Designing a nanobody against a CBS-domain protein from Thermoprotei

How does a binder grip a surface made mostly of loops, where prolines and a few other nonpolar side chains lie among serines and charged groups? Covering the nonpolar atoms also strips water from their polar neighbours, which then need new partners. That is the problem posed by this site on a signal transduction protein with CBS domains from Thermoprotei.

Target sequence: MYVVRKVGELIKREPVTVSPSTSIRDAVKLMNERNVGSVVITDPEGRVLGIFTERDLVRVIAGDISLDSDIGSVMTKNPVVVFEEDPVSKAVTIMAERRIRHLPVVTRRGTLRGVITARDITETFKKYLDELGDVGD

Starting nanobody: QVQLQESGGGLVEAGGSLRLSCLGSGLISSIYWLGWFRQAPGKEREFVASIIGSGDSTNYADSVKGRFTISRDNAKNTVYLQMSSLKPEDTAVYYCAGSLRSEAYVWGQGTQVTVSS

Computed backbone of the complex, before any changes:
């Protein structure tokens, strides 16, 4: 459908990662500094342990959880991932069916490669539509 | 500041058992995530097992599920890996690791496990 066919082709930046012992406060500061809606929690070999998103922060605040708590205690553990070689359609299906907006992308060995978001997919669609309009001239 | 030291490795026959210990120099109760990794000669280091929080959640590599059990005893400042039904392919240097409040991890120096046929 698009020039981009594989999930790995959507990755535009290095993933923003933290350890499970990073405080929620520090993780949120990093999210703000890097202008991202999520951080991935990794083990020492770069494998995905969890993900923490802006929606998770809503839950943290609503539940009066201390921001000095470890992010590992509030992260989504063992999140659904996709491989960088997977088709983009698989990522879209997972996001829609599981109602998630942030999807970690891994290598075949399970090492974090990046994060794709629903916004990344939407922006790719927009770019494609704009190119079709240009061709029509 | 926290240092980790593994012990309990050795030579064991296939089918046997060993318990590895990972002793902290500082309080491991302050370390949210603790895990075991192993590296066989000529291979990349691989994940074995992890434990988070006060022992609320454990995770295992498929190759060791049902045979290995990770646990922690904060009062003894120790993380354990109970290994049973050992196979020659479990032969490796076993390392423990712990997460720090920074983005870094602390590693032990490793203990050798050798499983003979």

Numbering runs sequentially along each chain and follows no antibody scheme. Every structure and every effect on binding described here comes from computation, with nothing measured at the bench. All changes are in the binder, and each design is built on and compared with the incumbent, the best design so far.

1. What does p.Tyr105Glu do, putting an acid in place of an aromatic ring in CDR3? Result: predicted affinity falls sharply. Tyr105 lies against target Ser19, Pro20, Asp43 and Pro44 and hydrogen-bonds to the backbone of Thr42, whereas the glutamate design cannot be placed reliably. Glutamate probably covers the prolines poorly, and it would bring negative charge close to target Asp43.

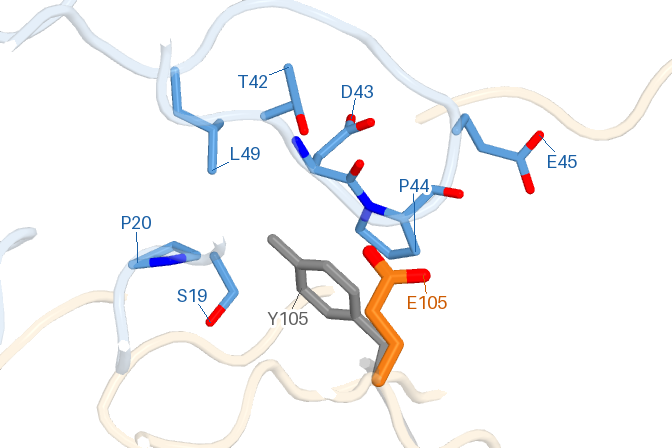
The change p.Tyr105Glu is laid onto the earlier pose, with the old side chain gray, the new one orange and target residues, including Pro20, Asp43 and Pro44, blue. Dashes in these pictures mark polar contacts in a single prediction; the text goes by what most predictions agree on, which may be fewer bonds.

2. Does shortening a polar side chain in CDR2, with p.Asn59Ser, make a difference? Result: the modelled interaction is essentially unchanged, and the starting design remains the incumbent. Asn59 only grazes target Asn78, and serine finds no consistent partner, so there seems to be little at stake in this setting.

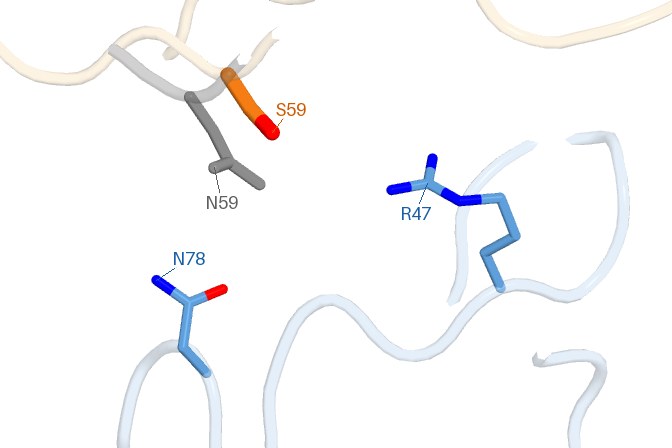
The change p.Asn59Ser is shown beside target Arg47 and Asn78.

3. How does a branched hydrocarbon fare in CDR3, with p.Tyr105Ile? Result: this design is far inferior by the score. No dependable binding arrangement emerges. Isoleucine has neither the flat ring that tyrosine sets against the target prolines nor a hydroxyl for hydrogen bonding, which suggests that hydrophobicity alone is insufficient here.

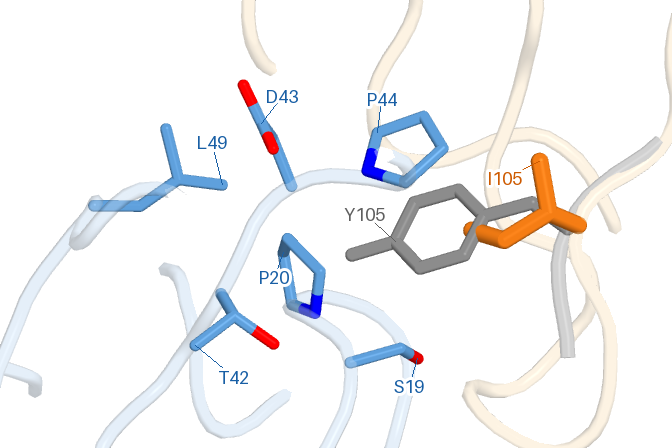
The change p.Tyr105Ile is overlaid on the earlier pose near target Pro20, Thr42 and Pro44.

4. What follows from p.Tyr32Asp, which places a short acid in CDR1? Result: the modelled interaction gets much weaker. Tyr32 spans target Pro20, Ser21, Asp70, Gly72 and Ser73, with hydrogen bonds to the backbone of the last two. With aspartate, the binder's placement becomes uncertain. Lost coverage combined with repulsion from target Asp70 is a plausible cause.

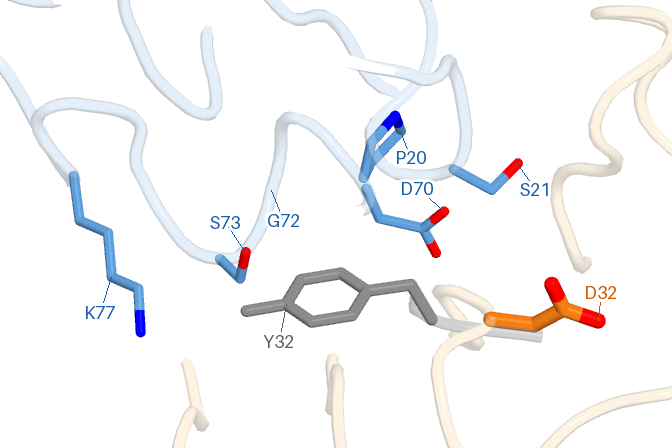
Target Pro20, Ser21, Asp70, Gly72 and Ser73 surround p.Tyr32Asp.

5. What if CDR3 exchanges a positive charge for a nonpolar group, through p.Arg101Leu? Result: predicted affinity falls a long way. Arg101 forms a salt bridge with target Asp70 and a hydrogen bond to the backbone of Asp68. A leucine side chain can make neither, which may be why the model yields no trustworthy complex.

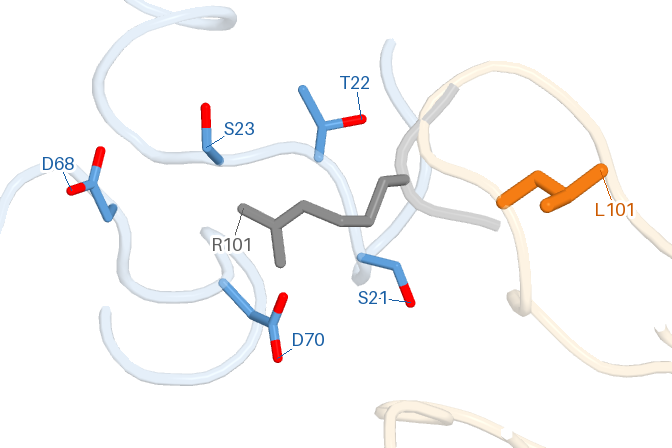
The change p.Arg101Leu is laid onto the earlier pose beside target Asp68 and Asp70.

6. What comes of p.Ser57Phe/p.Glu103Gly, adding a ring in CDR2 and removing an acid from CDR3? Result: predicted affinity rises, and both changes pass into a new incumbent. Ser57 has no lasting contact, while Phe57 rests on target Lys77, whose methylene chain can suit a ring. Glu103 skims target Thr17, Val18, Ser19 and Leu30; Gly103 skims Ser19 and Thr22. Elsewhere, binder Asn59 gains a hydrogen bond to target Asn78, and binder Leu100 loses its backbone bond to target Ser19. Added packing and reduced negative charge could each help, but their shares cannot be separated.

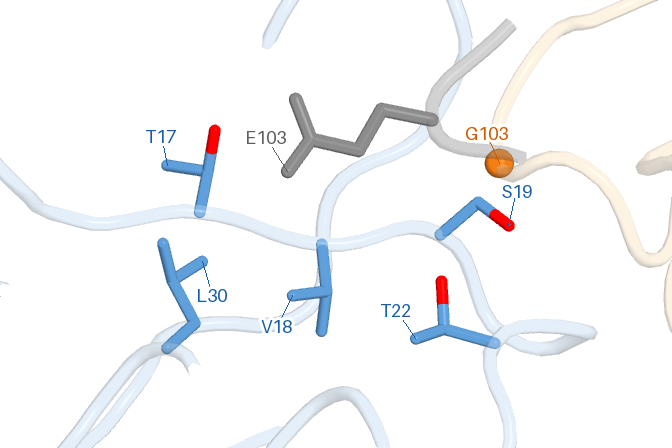
The change p.Glu103Gly appears with target Thr17, Val18, Ser19, Thr22 and Leu30.

7. How does p.Tyr32Gln/p.Phe57Leu compare, with an amide in CDR1 and an aliphatic side chain in CDR2? Result: by the score, it is greatly inferior. In the incumbent, Tyr32 covers target Pro20, Asp70, Gly72 and Ser73, and Phe57 meets target Lys77. With both rings gone, the complex has no reliable geometry. Either change, or both, could be responsible.

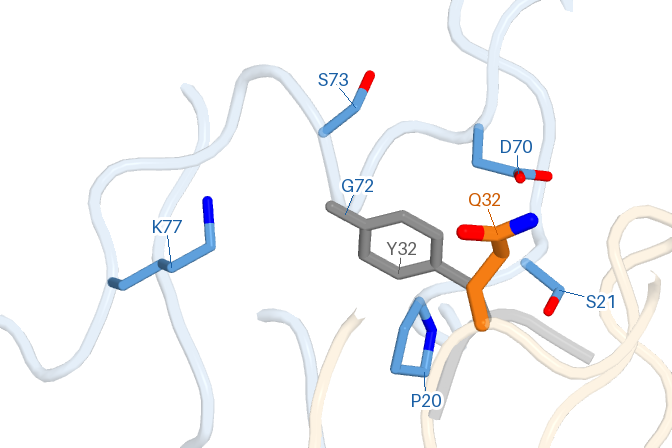
The change p.Tyr32Gln is superimposed on the earlier pose near target Pro20, Asp70 and Gly72.

8. What happens when p.Arg101Gln keeps this CDR3 position polar but removes its charge? Result: the modelled interaction gets far weaker. In this incumbent, Arg101 only brushes target Ser21, Thr22, Asp68 and Asp70, while glutamine settles against Ser21. Those contacts do not explain the loss, although longer-range attraction to the two aspartates may matter.

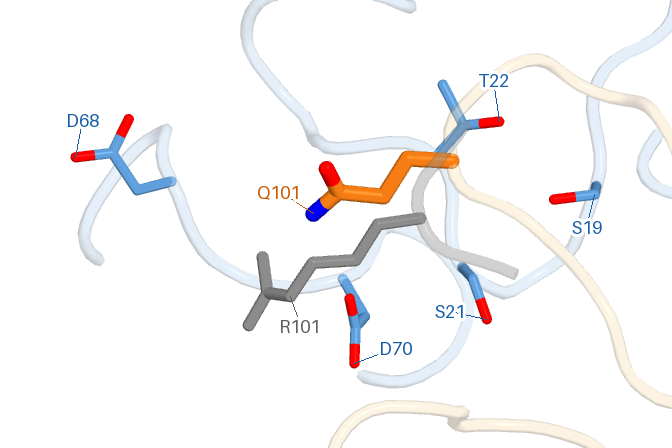
The change p.Arg101Gln is drawn with target Ser21, Thr22, Asp68 and Asp70.

9. How does p.Arg101Leu behave now that the binder carries Phe57 and Gly103? Result: predicted affinity again falls steeply. Arginine's light contacts give way to a complex that cannot be modelled with confidence. Since polar and nonpolar neutral replacements both fare badly, positive charge is the likely missing ingredient.

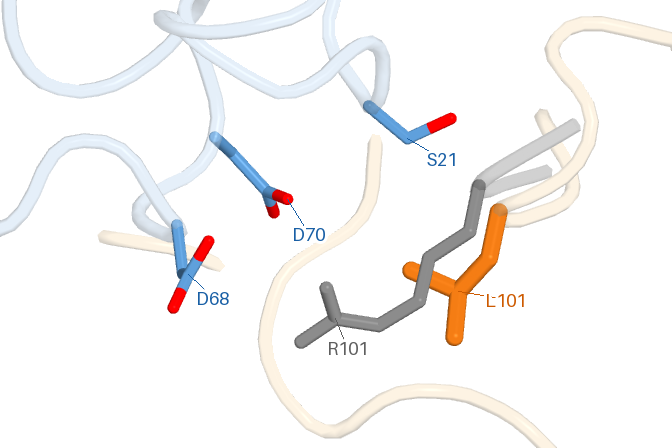
Target Ser21, Asp68 and Asp70 are shown around p.Arg101Leu.

10. What is the effect of p.Trp33Tyr, a smaller aromatic in CDR1? Result: the modelled interaction gets stronger, and this design becomes the incumbent. Both rings touch target Pro20, Asp43, Pro44 and Leu49, so the visible differences lie elsewhere. Binder Ile52, Phe57 and Trp107 gain packing against target Leu49, Met75 and Glu45, respectively, while binder Tyr105 loses it against target Pro20. The smaller ring may let neighbouring parts of the binder settle closer.

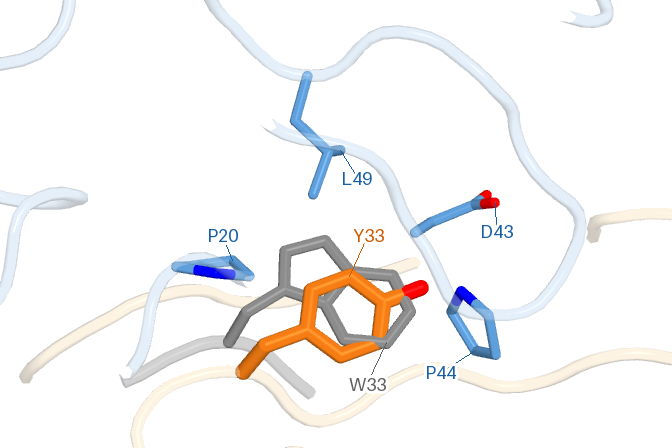
The change p.Trp33Tyr faces target Pro20, Asp43, Pro44 and Leu49.

11. And what of a larger aromatic next door, with p.Tyr32Trp? Result: the design is inferior by the score. Tryptophan still covers target Pro20, Asp70 and Gly72 and lies against Ser73, but it lacks tyrosine's packing on Ser21 and hydrogen bond to the Ser73 backbone. Binder Arg101 regains its bonds to target Asp68 and Asp70, apparently too little to offset a poorer local fit.

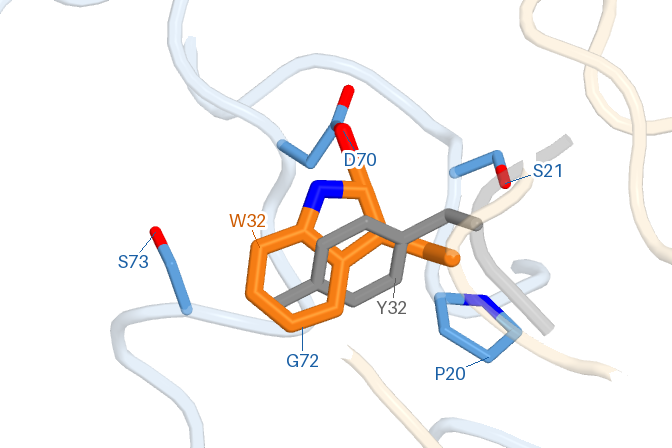
The change p.Tyr32Trp is seen against target Pro20, Ser21, Asp70, Gly72 and Ser73.

12. Where does p.Tyr105His lead, with its compact polar ring in CDR3? Result: there is a large fall in predicted affinity. Tyr105 contacts target Ser19, Asp43 and Pro44 and bonds to the Thr42 backbone; histidine leaves the docking uncertain. Its shorter reach may prevent it from supplying the packing and the hydrogen bond together.

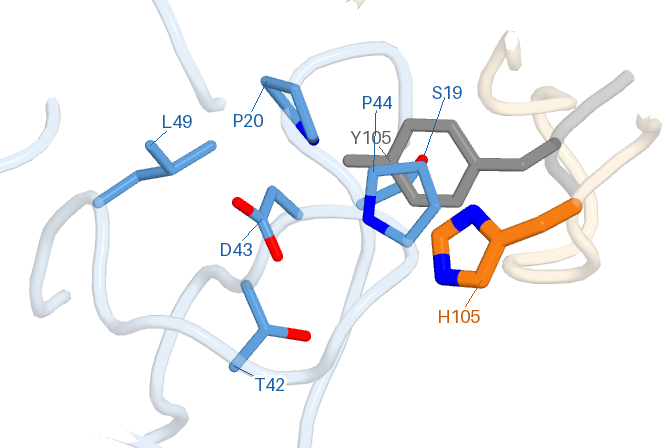
Target Ser19, Thr42, Asp43 and Pro44 frame p.Tyr105His.

13. What about a short carboxylate at the same position, p.Tyr105Asp? Result: the modelled interaction becomes much weaker. No credible placement survives the loss of tyrosine's contacts. Like glutamate, aspartate normally has no side-chain hydrogen to donate to a backbone carbonyl, and it would probably be repelled by target Asp43.

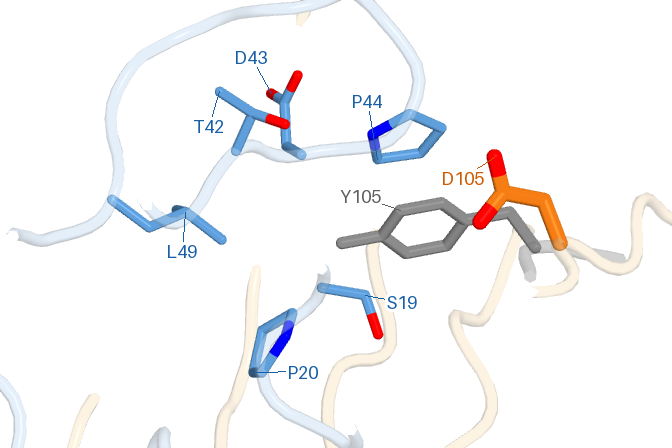
The change p.Tyr105Asp is set onto the earlier pose near target Thr42, Asp43 and Pro44.

14. How does CDR1 respond to p.Ile31Leu/p.Tyr33Trp, an isomer swap paired with the return of tryptophan? Result: predicted affinity falls. Neither residue at position 31 engages the target steadily, and position 33 keeps its partners. Binder Tyr32 gains a hydrogen bond to the backbone of target Gly72, but the packing that binder Ile52, Phe57 and Trp107 gain in design 10 disappears. This reversal points to tryptophan, though an effect of Leu31 cannot be excluded.

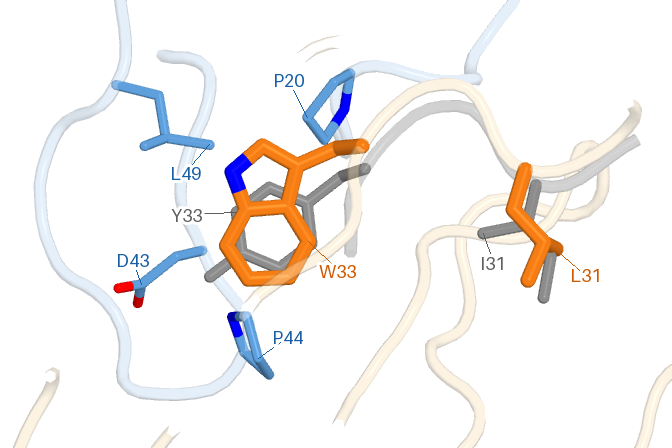
The changes p.Ile31Leu/p.Tyr33Trp are shown with target Pro20, Asp43, Pro44 and Leu49.

15. What does one added hydroxyl do in CDR2, with p.Phe57Tyr? Result: the score places this design below the incumbent. Phe57 lies across target Met75, Lys77 and Asn78, whereas tyrosine keeps only Lys77. Binder Asn59 also loses its hydrogen bond to target Asn78, although binder Tyr32 gains one to the target Gly72 backbone. The hydroxyl's need for water or a partner may shift the ring.

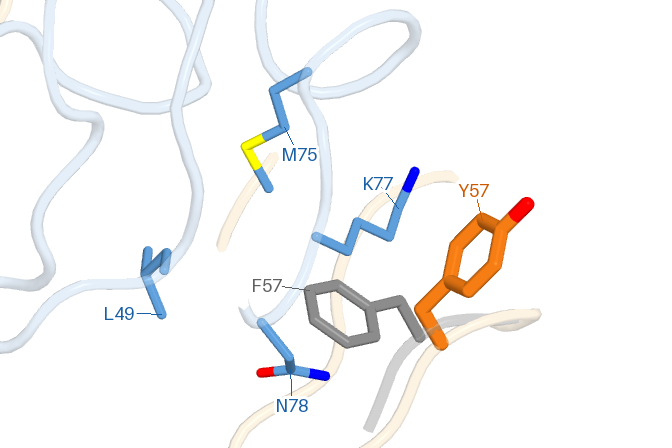
The change p.Phe57Tyr appears beside target Leu49, Met75, Lys77 and Asn78.

16. Does the kind of positive charge in CDR3 matter, as in p.Arg101Lys? Result: the lysine design is superior by the score and takes over as incumbent. Arg101 by now makes only glancing contact with target Ser21, while Lys101 forms a salt bridge with target Asp70. Binder Tyr33 gives up its packing on target Asp43. In this setting, lysine's compact charged tip seems to meet the carboxylate more readily than arginine's broad one.

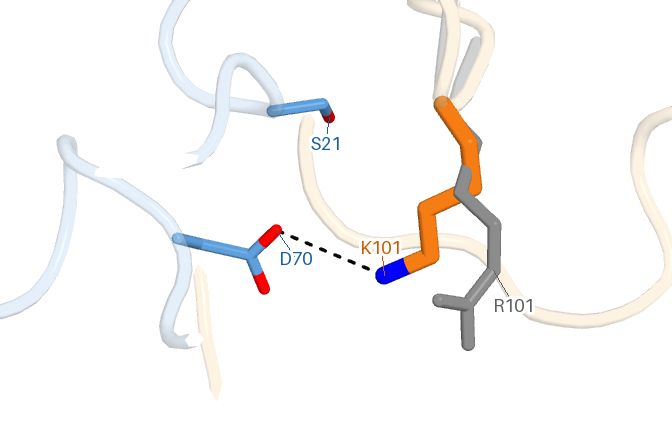
The change p.Arg101Lys is drawn beside target Ser21 and Asp70.

17. What follows from p.Tyr32Ser/p.Gly55Asp, a small alcohol in CDR1 with an acid in CDR2? Result: predicted affinity holds about level, and neither change is kept. Ser32 retains target Pro20, gives up Gly72 and Ser73, and hydrogen-bonds to Asp70. It also rests against target Ser21, to which both its backbone and that of binder Ser99 gain hydrogen bonds. Binder Tyr33 regains target Asp43, while binder Ile52 loses target Pro20. The new polar bonds may compensate for the ring. Asp55 has no steady partner, but its contribution is not isolated.

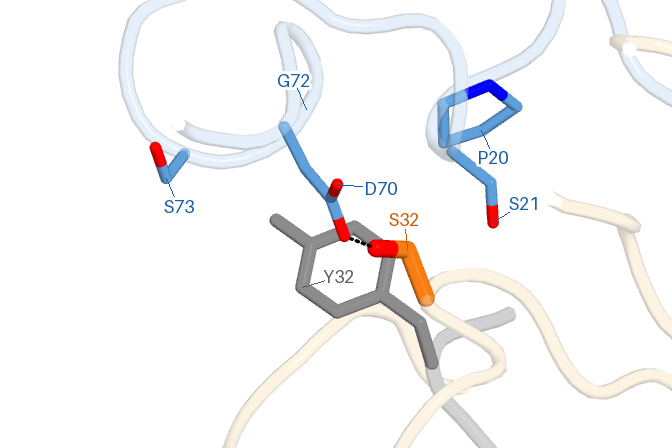
Target Pro20, Ser21, Asp70, Gly72 and Ser73 are drawn around p.Tyr32Ser.

18. How does an acid compare with a ring in CDR2, through p.Phe57Asp? Result: the modelled interaction gets weaker. Asp57 forms a salt bridge with target Lys77 but forfeits the ring's packing across Met75, Lys77 and Asn78. Binder Ile52 loses target Pro20, and binder Asn59 its bond to target Asn78. An ion pair that competes with water probably repays less than the packing it replaces.

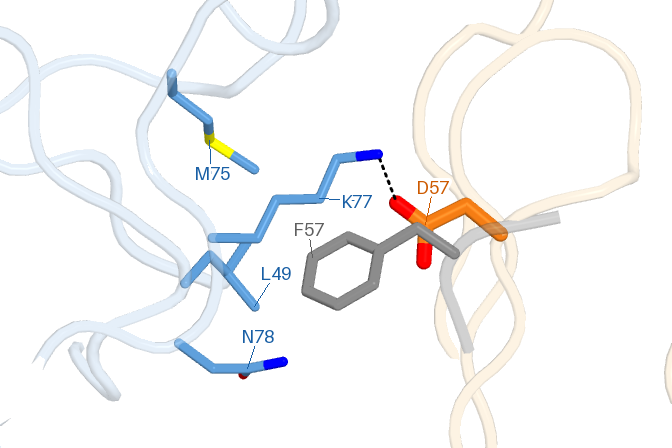
The change p.Phe57Asp is shown with target Leu49, Met75, Lys77 and Asn78.

The best overall is design 16, which carries p.Trp33Tyr/p.Ser57Phe/p.Arg101Lys/p.Glu103Gly. It is far superior to the starting nanobody by the score, and its interface is predicted with confidence.

Final sequence: QVQLQESGGGLVEAGGSLRLSCLGSGLISSIYYLGWFRQAPGKEREFVASIIGSGDFTNYADSVKGRFTISRDNAKNTVYLQMSSLKPEDTAVYYCAGSLKSGAYVWGQGTQVTVSS

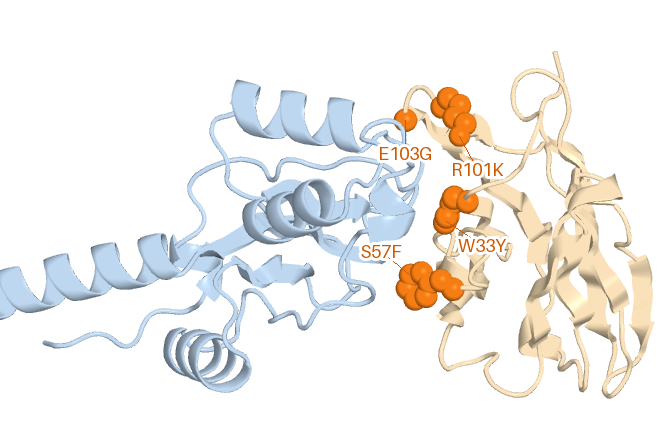
The whole final complex is shown with the target pale blue, the binder pale orange and the side chains that differ from the start as orange spheres.

What, then, does this target want? The predictions favor aromatic cover for its prolines, supported by hydrogen bonds. Binder Tyr105 lies on target Pro44 and bonds to the Thr42 backbone, and no replacement tried comes close. At binder position 33, tyrosine is preferred to tryptophan over target Pro20, Pro44 and Leu49. Binder position 32 suits tyrosine, although serine, tested only alongside Asp55, does about as well with different bonds.

Around these, the predictions favor phenylalanine at binder position 57, across target Met75, Lys77 and Asn78, and a positive charge, preferably lysine, at binder position 101 near target Asp70. Binder Gly103 bonds through its backbone to target Ser19, though its separate value is unknown. The framework supplies contacts that no change probes: binder Phe37 and Trp107 cover target Pro44 and Glu45, while binder Glu44 and Arg45 pair with target Arg109 and Glu45, respectively.

The predictions argue against acids at binder positions 32, 57 and 105, neutral residues at 101, tryptophan at 32 or 33, and an added hydroxyl on the ring at 57. They favor a new salt bridge when it costs little of the surrounding fit.